# A minibinder for the strand edge of a CooT family protein

The binder covers an exposed β-strand edge and a neighbouring, largely hydrophobic patch on a CooT family nickel-binding protein from Erysipelotrichaceae. In the 88-residue starting design, a strand pairs with that edge while a helix lies across the patch.

Target sequence: MCLSTVYRNARLPENIVMKNVMRMEVRGGKLIFTDLMDRKLAVDGVLDSCDLSDSWILIRTKAEDAEGEKKNG

Starting binder sequence: DPKEKGKYTFKVNVTLPDGDVVEVIFVFGNGEGEQPANIGELFFLLRDFLKRSETYKELKKKGLSKKEKKRLKRELAKELKKEIEANQ

A model of the two together, with the target as the first chain:
């Protein structure tokens, strides 16, 4: 199991939207990320690039709103 | 912007221990420019593939000549491309 850090628009610390991501899905035109605590984040954007060994994901968003709605349940 | 008509581009990197990078660029063109519905599955599929790749394991070893490393980098890129194509 590989955990990834998700960045939006640039790979800078202030652009991290989620850490420890273990799943990524496309649903309803959005990217849905799930972390190791089963928290979910839906982002209105697309996957731009990634690194399979350094474990990062870069997305492009048109809106800056990332909603960390799902708490551990 | 006419440069973006109907294309979605996705860049996949593999960064080696010495900082060298294997980059593979995937282009999906269906006239809408949308990312594929299975892009998340493809990402994790490639990740799992990389963990089991003998080519990648060889690339991480020390003592590779420049020629051997260049050949293995090219081979890894081909393997990643084949993996994506097999899952289209």
């Amino acid at each position: 199991m590989c955990l990834s850090t998700v960045y939006r628009n640039a790979r800078l610390p202030e652009n991290i939207v989620m850490k420890n991501v273990m799943r990524m899905e496309v649903r309803g035109g959005k990217l849905i990320f799930t972390d190791l605590m089963d928290r979910k984040l839906a982002v209105d954007g697309v996957l731009d690039s990634c690194d399979l060994s350094d474990s990062w994901i870069l997305i492009r968003t048109k809106a800056e709103d990332a909603e960390g709605e799902k708490k551990n349940g | 912007d006419p440069k973006e008509k109907g294309k979605y581009t996705f860049k996949v990197n593999v960064t080696l221990p010495d900082g060298d990078v294997v980059e593979v660029i995937f282009v999906f063109g269906n006239g809408e420019g949308e990312q594929p519905a299975n892009i998340g599955e493809l990402f994790f599929l490639l990740r799992d593939f990389l963990k089991r790749s003998e080519t990648y394991k060889e690339l991480k070893k020390k003592g590779l000549s420049k020629k051997e490393k260049k050949r293995l980098k090219r081979e890894l890129a081909k393997e990643l491309k084949k993996e994506i194509e097999a899952n289209q």

All structures and binding outcomes here are computed predictions, not measurements. Each round makes a replacement in the binder and compares it with the parent, the best design up to that point.

## The paired strands

Round 1. How is predicted binding affected by p.Lys11Tyr, in the binder's strand?

Result: It isn't, really, and the parent stays. Both residues form backbone hydrogen bonds with target Asp48 and Cys50 and rest against Ser49. Binder Asn13 gains a bond to the Cys50 backbone, without evident benefit. Position 11 seems to work mainly through its main chain, which both residues supply.

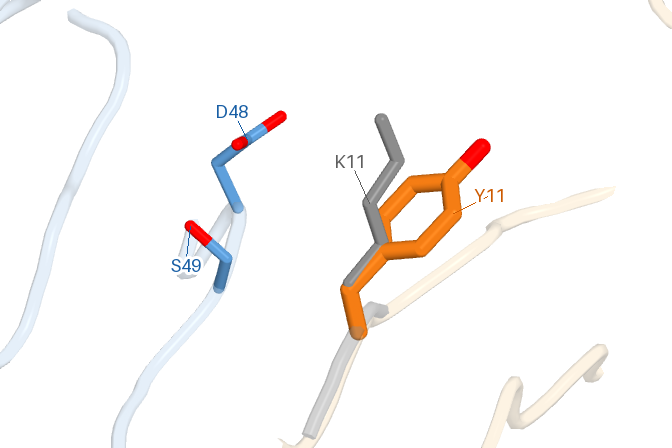
The p.Lys11Tyr replacement beside target Asp48 and Ser49, with the old side chain gray, the new one orange and the target's residues blue. Throughout, dashed lines are the polar contacts of just the one model drawn; some don't hold up in repeat predictions, and the text doesn't count them.

Round 2. Which label fits the predicted effect of p.Val14Phe, further along the strand: beneficial, detrimental or neutral?

Result: Detrimental, by a large margin, so valine stays. Phenylalanine touches target Leu52 just as valine does, but the binder's helix loses the contact of Leu46 with Leu52 and the hydrogen bond from Arg47 to target Ser4. The ring is probably too bulky for a space shared by strand and helix.

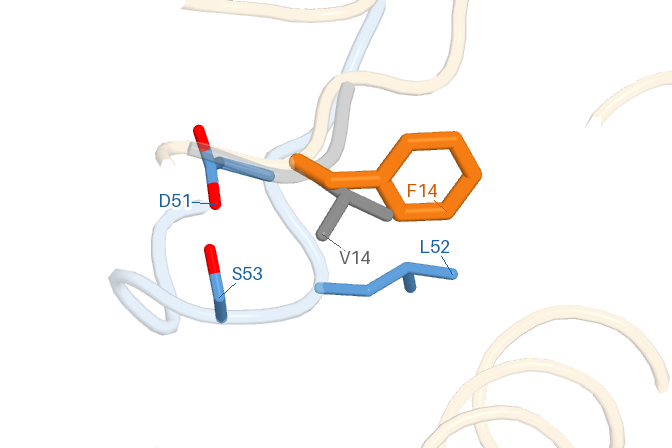
The p.Val14Phe replacement with target Asp51, Leu52 and Ser53.

Round 3. Is the modelled effect of p.Phe10Lys, also in the strand, on affinity enhancing, neutral or detrimental?

Result: Detrimental, and the parent is kept. Phenylalanine lies along target Leu47, Asp48, Ser49 and Cys50. Lysine adds a hydrogen bond to the Leu47 backbone but covers only Leu47 and Asp48, and binder Tyr8 loses its hold on target Val46 and Leu47. A slim, charged chain seems a poor substitute for a broad nonpolar ring here.

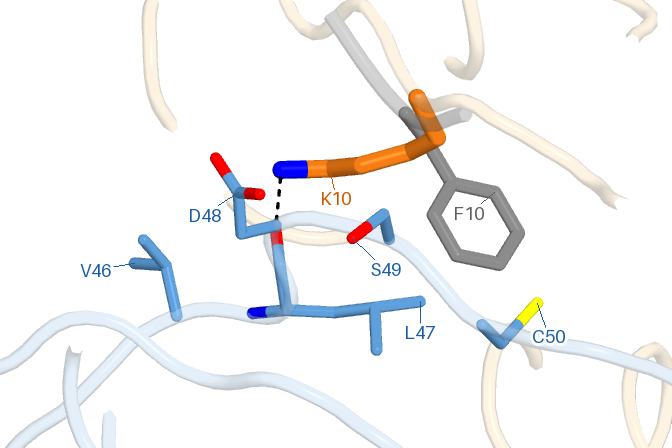
The p.Phe10Lys replacement along target Val46 to Cys50.

## Around target Asp51 and Leu52

Round 4. What does p.Leu46Gln, in the binder's helix, do to predicted binding?

Result: Very little, so leucine stays. Glutamine keeps the contact with target Leu52, although binder Phe44 slips away from target Met24. Its methylene groups may offer enough nonpolar surface despite the polar tip.

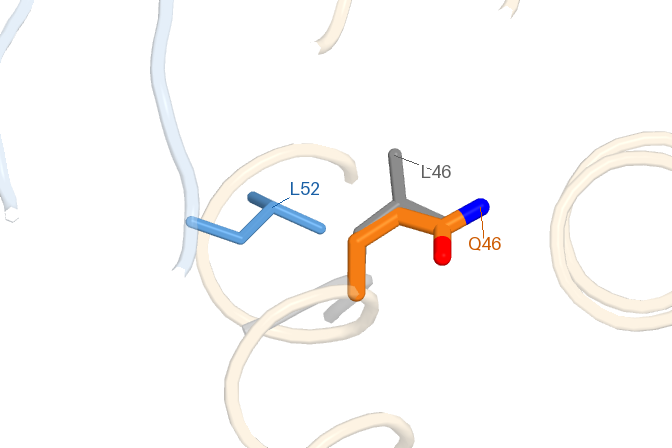
The p.Leu46Gln replacement next to target Leu52.

Round 5. Is p.Asn13Ile, in the strand, predicted to be beneficial, detrimental or neutral?

Result: Neutral, and it is not adopted. Isoleucine preserves the backbone bonds to target Cys50 and Leu52 and the contact with Asp51, and it also reaches Trp56. Binder Thr15, however, loses its backbone bond to Asp51. The gain and the loss may offset each other.

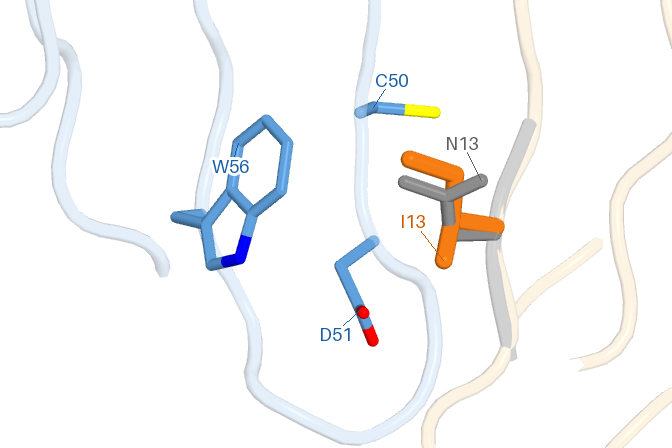
The p.Asn13Ile replacement with target Cys50, Asp51 and Trp56.

Round 6. How does the strand replacement p.Thr15Val rate for computed affinity: enhancing, neutral or detrimental?

Result: Strongly detrimental, so threonine remains. Threonine bonds to target Asp51 and Ser53 through its backbone, bonds to Asp51 through its side chain, and touches Asp54. Valine keeps only the Ser53 bond. The two residues are nearly the same shape, which points to the hydroxyl as the important feature: a methyl group cannot donate a hydrogen bond to aspartate.

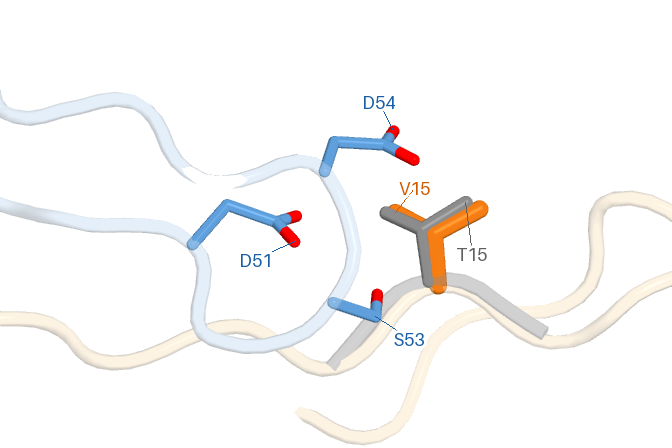
The p.Thr15Val replacement with target Asp51, Ser53 and Asp54.

Round 7. How does predicted binding respond to p.Leu46Met in the helix?

Result: It hardly moves, and the parent stands. Methionine meets target Leu52 as leucine does, while binder Tyr8 stops resting on target Leu47. With leucine, glutamine and methionine all faring alike, position 46 appears to accept varied side chains of moderate size.

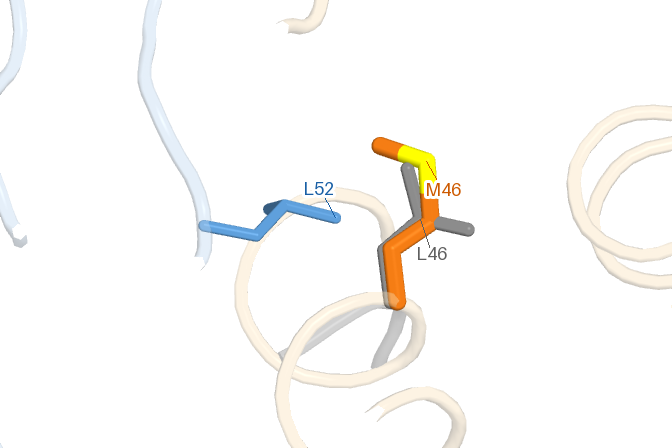
The p.Leu46Met replacement next to target Leu52.

## The helix face and the adjoining strand

Round 8. Which describes p.Phe43Tyr, in the helix, in the prediction: beneficial, detrimental or neutral?

Result: Beneficial, and this design becomes the parent. The ring keeps its contacts with target Met24, Cys50, Leu52 and Ile57, and tyrosine now also touches Ser4 and hydrogen-bonds to it. Binder Asn13 and Arg47 gain bonds to the backbones of target Cys50 and Leu52, respectively. Tyrosine probably suits this site because it keeps the hydrophobic packing while offering a hydroxyl to a polar partner at the rim.

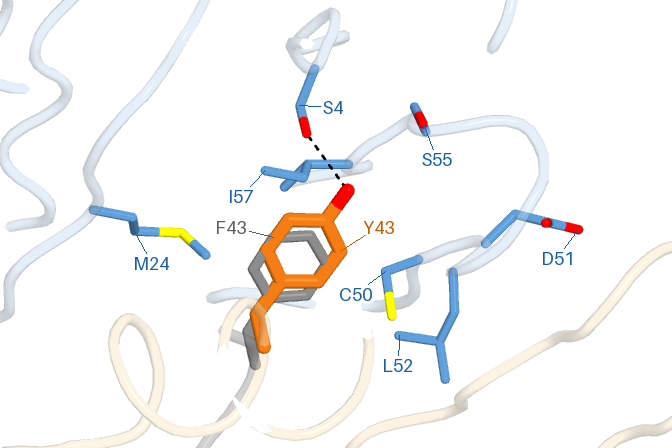
The p.Phe43Tyr replacement among target Ser4, Met24, Cys50, Leu52 and Ile57.

Round 9. With Tyr43 in place, is the strand replacement p.Asn13Ile enhancing, neutral or detrimental for predicted affinity?

Result: Neutral, so asparagine stays. Isoleucine again keeps the strand pairing and the Asp51 contact and reaches target Trp56. It cannot make asparagine's side-chain bond to the Cys50 backbone, and binder Arg47 loses its bond to the Leu52 backbone. In neither parent does reaching the tryptophan bring a net gain.

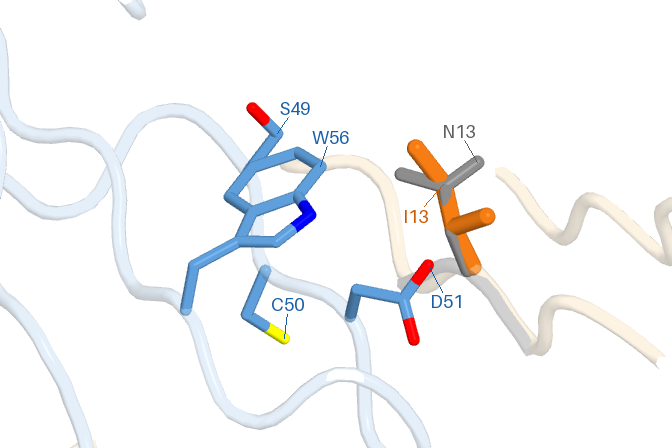
The p.Asn13Ile replacement with target Ser49, Cys50, Asp51 and Trp56.

Round 10. How is modelled binding affected by p.Ile39Val in the helix?

Result: Hardly at all, and isoleucine is retained. Isoleucine sits against target Leu47, whereas the shorter valine only grazes Met24, Val26 and Leu47. Binder Tyr8 and Phe10 also lose contact with target Leu47 and Ser49, respectively. These contacts seem to contribute little.

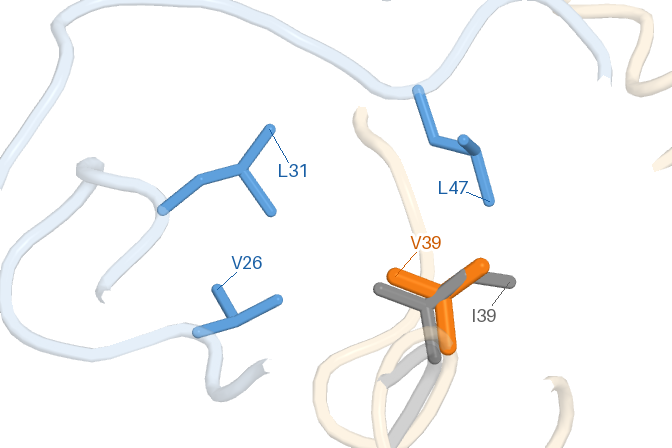
The p.Ile39Val replacement near target Val26, Leu31 and Leu47.

Round 11. Should the predicted effect of p.Phe44Leu, also in the helix, be called beneficial, detrimental or neutral?

Result: Detrimental, and the parent is unchanged. Phenylalanine spreads over target Met22, Arg23 and Met24, while leucine only brushes Met22. Binder Tyr43 no longer packs against target Ser4, and the bonds that Asn13 and Arg47 gained in round 8 disappear. Leucine is hydrophobic too, but apparently lacks the reach and flat face needed to cover this stretch.

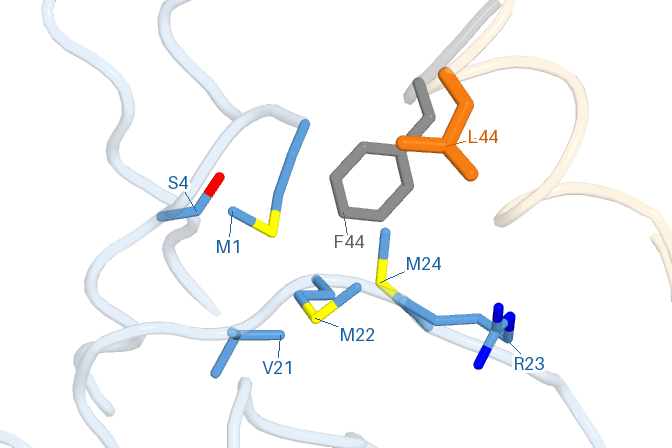
The p.Phe44Leu replacement with target Ser4 and Val21 to Met24.

## The margins of the interface

Round 12. For computed affinity, is p.Tyr8Phe, early in the binder's strand, enhancing, neutral or detrimental?

Result: Neutral, so tyrosine stays. Phenylalanine still lies on target Leu47 but gives up the hydrogen bond to its backbone and the contact with Val46. Binder Phe44 picks up target Val21. Unlike the hydroxyl at position 43, this one seems to make little difference.

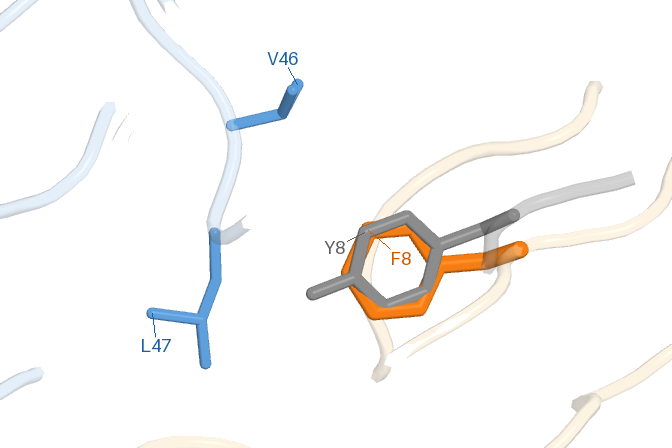
The p.Tyr8Phe replacement beside target Val46 and Leu47.

Round 13. What happens to predicted binding with p.Asn13Arg in the strand?

Result: Little changes, and the parent stays. Arginine keeps the backbone pairing, touches target Asp51 and Trp56, and forms a salt bridge with Asp51. It also drops the side-chain bond to Cys50 and brings its positive charge near the target's Arg11, which may cancel the attraction. Three quite different residues now fare alike here, suggesting that the shared backbone bonds matter most.

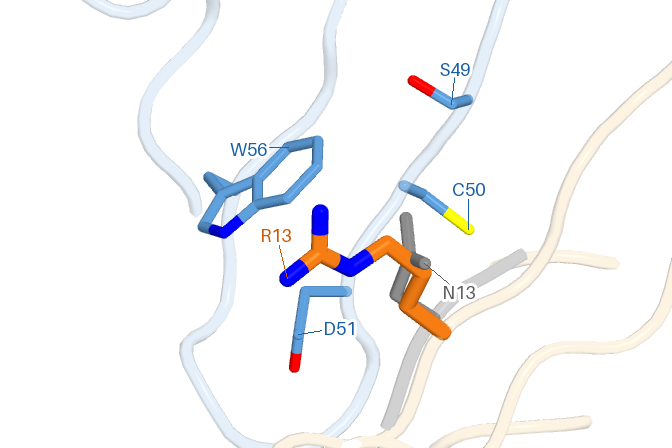
The p.Asn13Arg replacement with target Ser49, Cys50, Asp51 and Trp56.

Round 14. Which label does the prediction give p.Arg47Gln, in the helix: beneficial, detrimental or neutral?

Result: Neutral, and arginine is kept. Both residues touch target Cys2 and Leu52 and hydrogen-bond to Ser55 and the Leu52 backbone. Glutamine gives up arginine's bonds to Ser4 and the Cys2 backbone. Neither those bonds nor the positive charge appears essential in this parent.

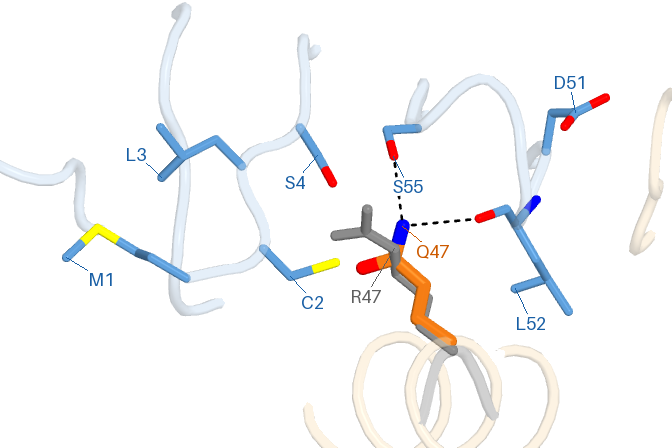
The p.Arg47Gln replacement with target Cys2, Ser4, Leu52 and Ser55.

Round 15. Is the expected effect of p.Thr9Val, in the strand, on affinity enhancing, neutral or detrimental?

Result: Enhancing, and this design becomes the parent. Both residues only skim target Leu47 and Asp48. Elsewhere, binder Tyr8 loses contact with target Val46, Phe10 loses Ser49, and Lys11 loses its backbone bond with Asp48, so the contacts do not explain the gain. Valine favors β-strands and might steady the binder's own fold, but that is conjecture.

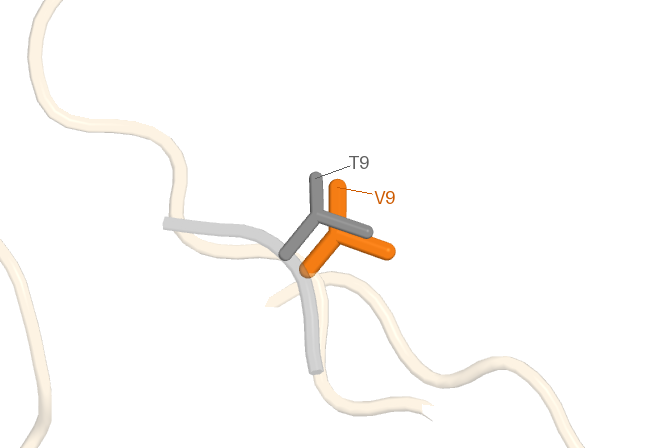
The p.Thr9Val replacement, with no target residue close enough to be drawn.

Round 16. How is predicted binding affected by p.Phe44Tyr in the helix?

Result: Negatively, so phenylalanine stays. Phenylalanine covers target Val21 through Met24. Tyrosine hydrogen-bonds to the Val21 backbone but packs only against Met22 and Arg23. The design fares worse even though binder Phe10 regains target Ser49 and Lys11 its bond with Asp48. Satisfying the hydroxyl may draw the ring off Met24. As with leucine, reduced coverage of this stretch is a plausible cause.

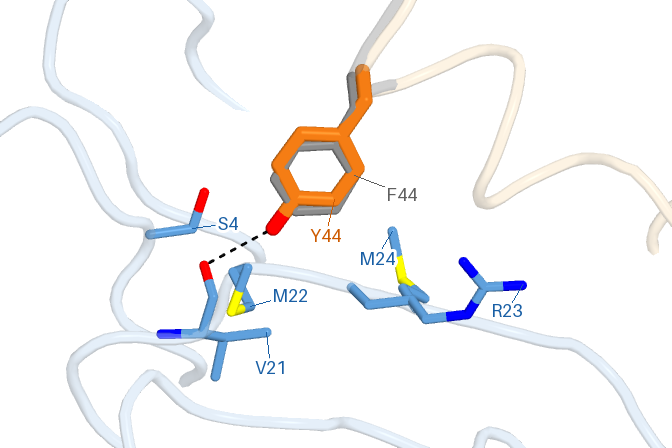
The p.Phe44Tyr replacement with target Ser4 and Val21 to Met24.

## What this surface wants from a binder

The best design carries p.Thr9Val+p.Phe43Tyr. It is predicted to bind far better than the starting design, and its interface is modelled with confidence.

Final binder sequence: DPKEKGKYVFKVNVTLPDGDVVEVIFVFGNGEGEQPANIGELYFLLRDFLKRSETYKELKKKGLSKKEKKRLKRELAKELKKEIEANQ

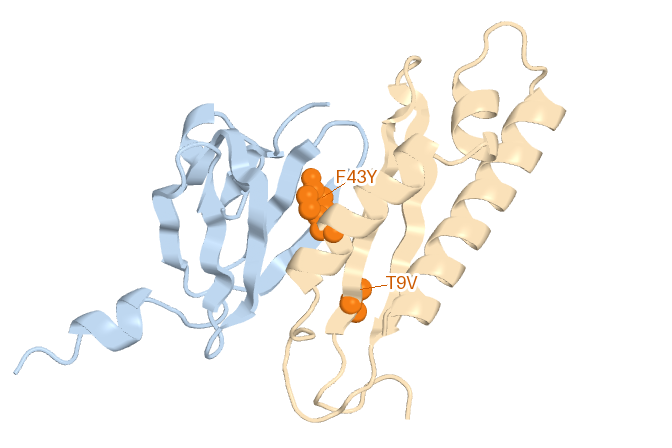
The whole final complex, with the target pale blue, the binder pale orange and the side chains that differ from the start as orange spheres.

The predictions favor a binder strand that pairs with the target edge from Cys50 to Ser53. That strand does best with phenylalanine at position 10 over target Leu47 and Cys50, compact valine at 14 against Leu52, and threonine at 15, whose hydroxyl meets Asp51. Valine is preferred to threonine at 9, for reasons that remain unclear.

On the binder's helix, the predictions favor two different aromatic residues. Tyrosine at 43 covers the patch formed by target Met24, Cys50, Leu52 and Ile57 while bonding to Ser4, and phenylalanine at 44 spans Val21 to Met24. Binder Val12, Gln35 and Leu50 also contact the target but are untested, while positions 8, 11, 13, 39, 46 and 47 tolerate the replacements tried.

The changes to avoid, according to the predictions, are above all a bulky ring at binder position 14 and loss of the hydroxyl at 15, followed by lysine at 10 and either leucine or tyrosine at 44.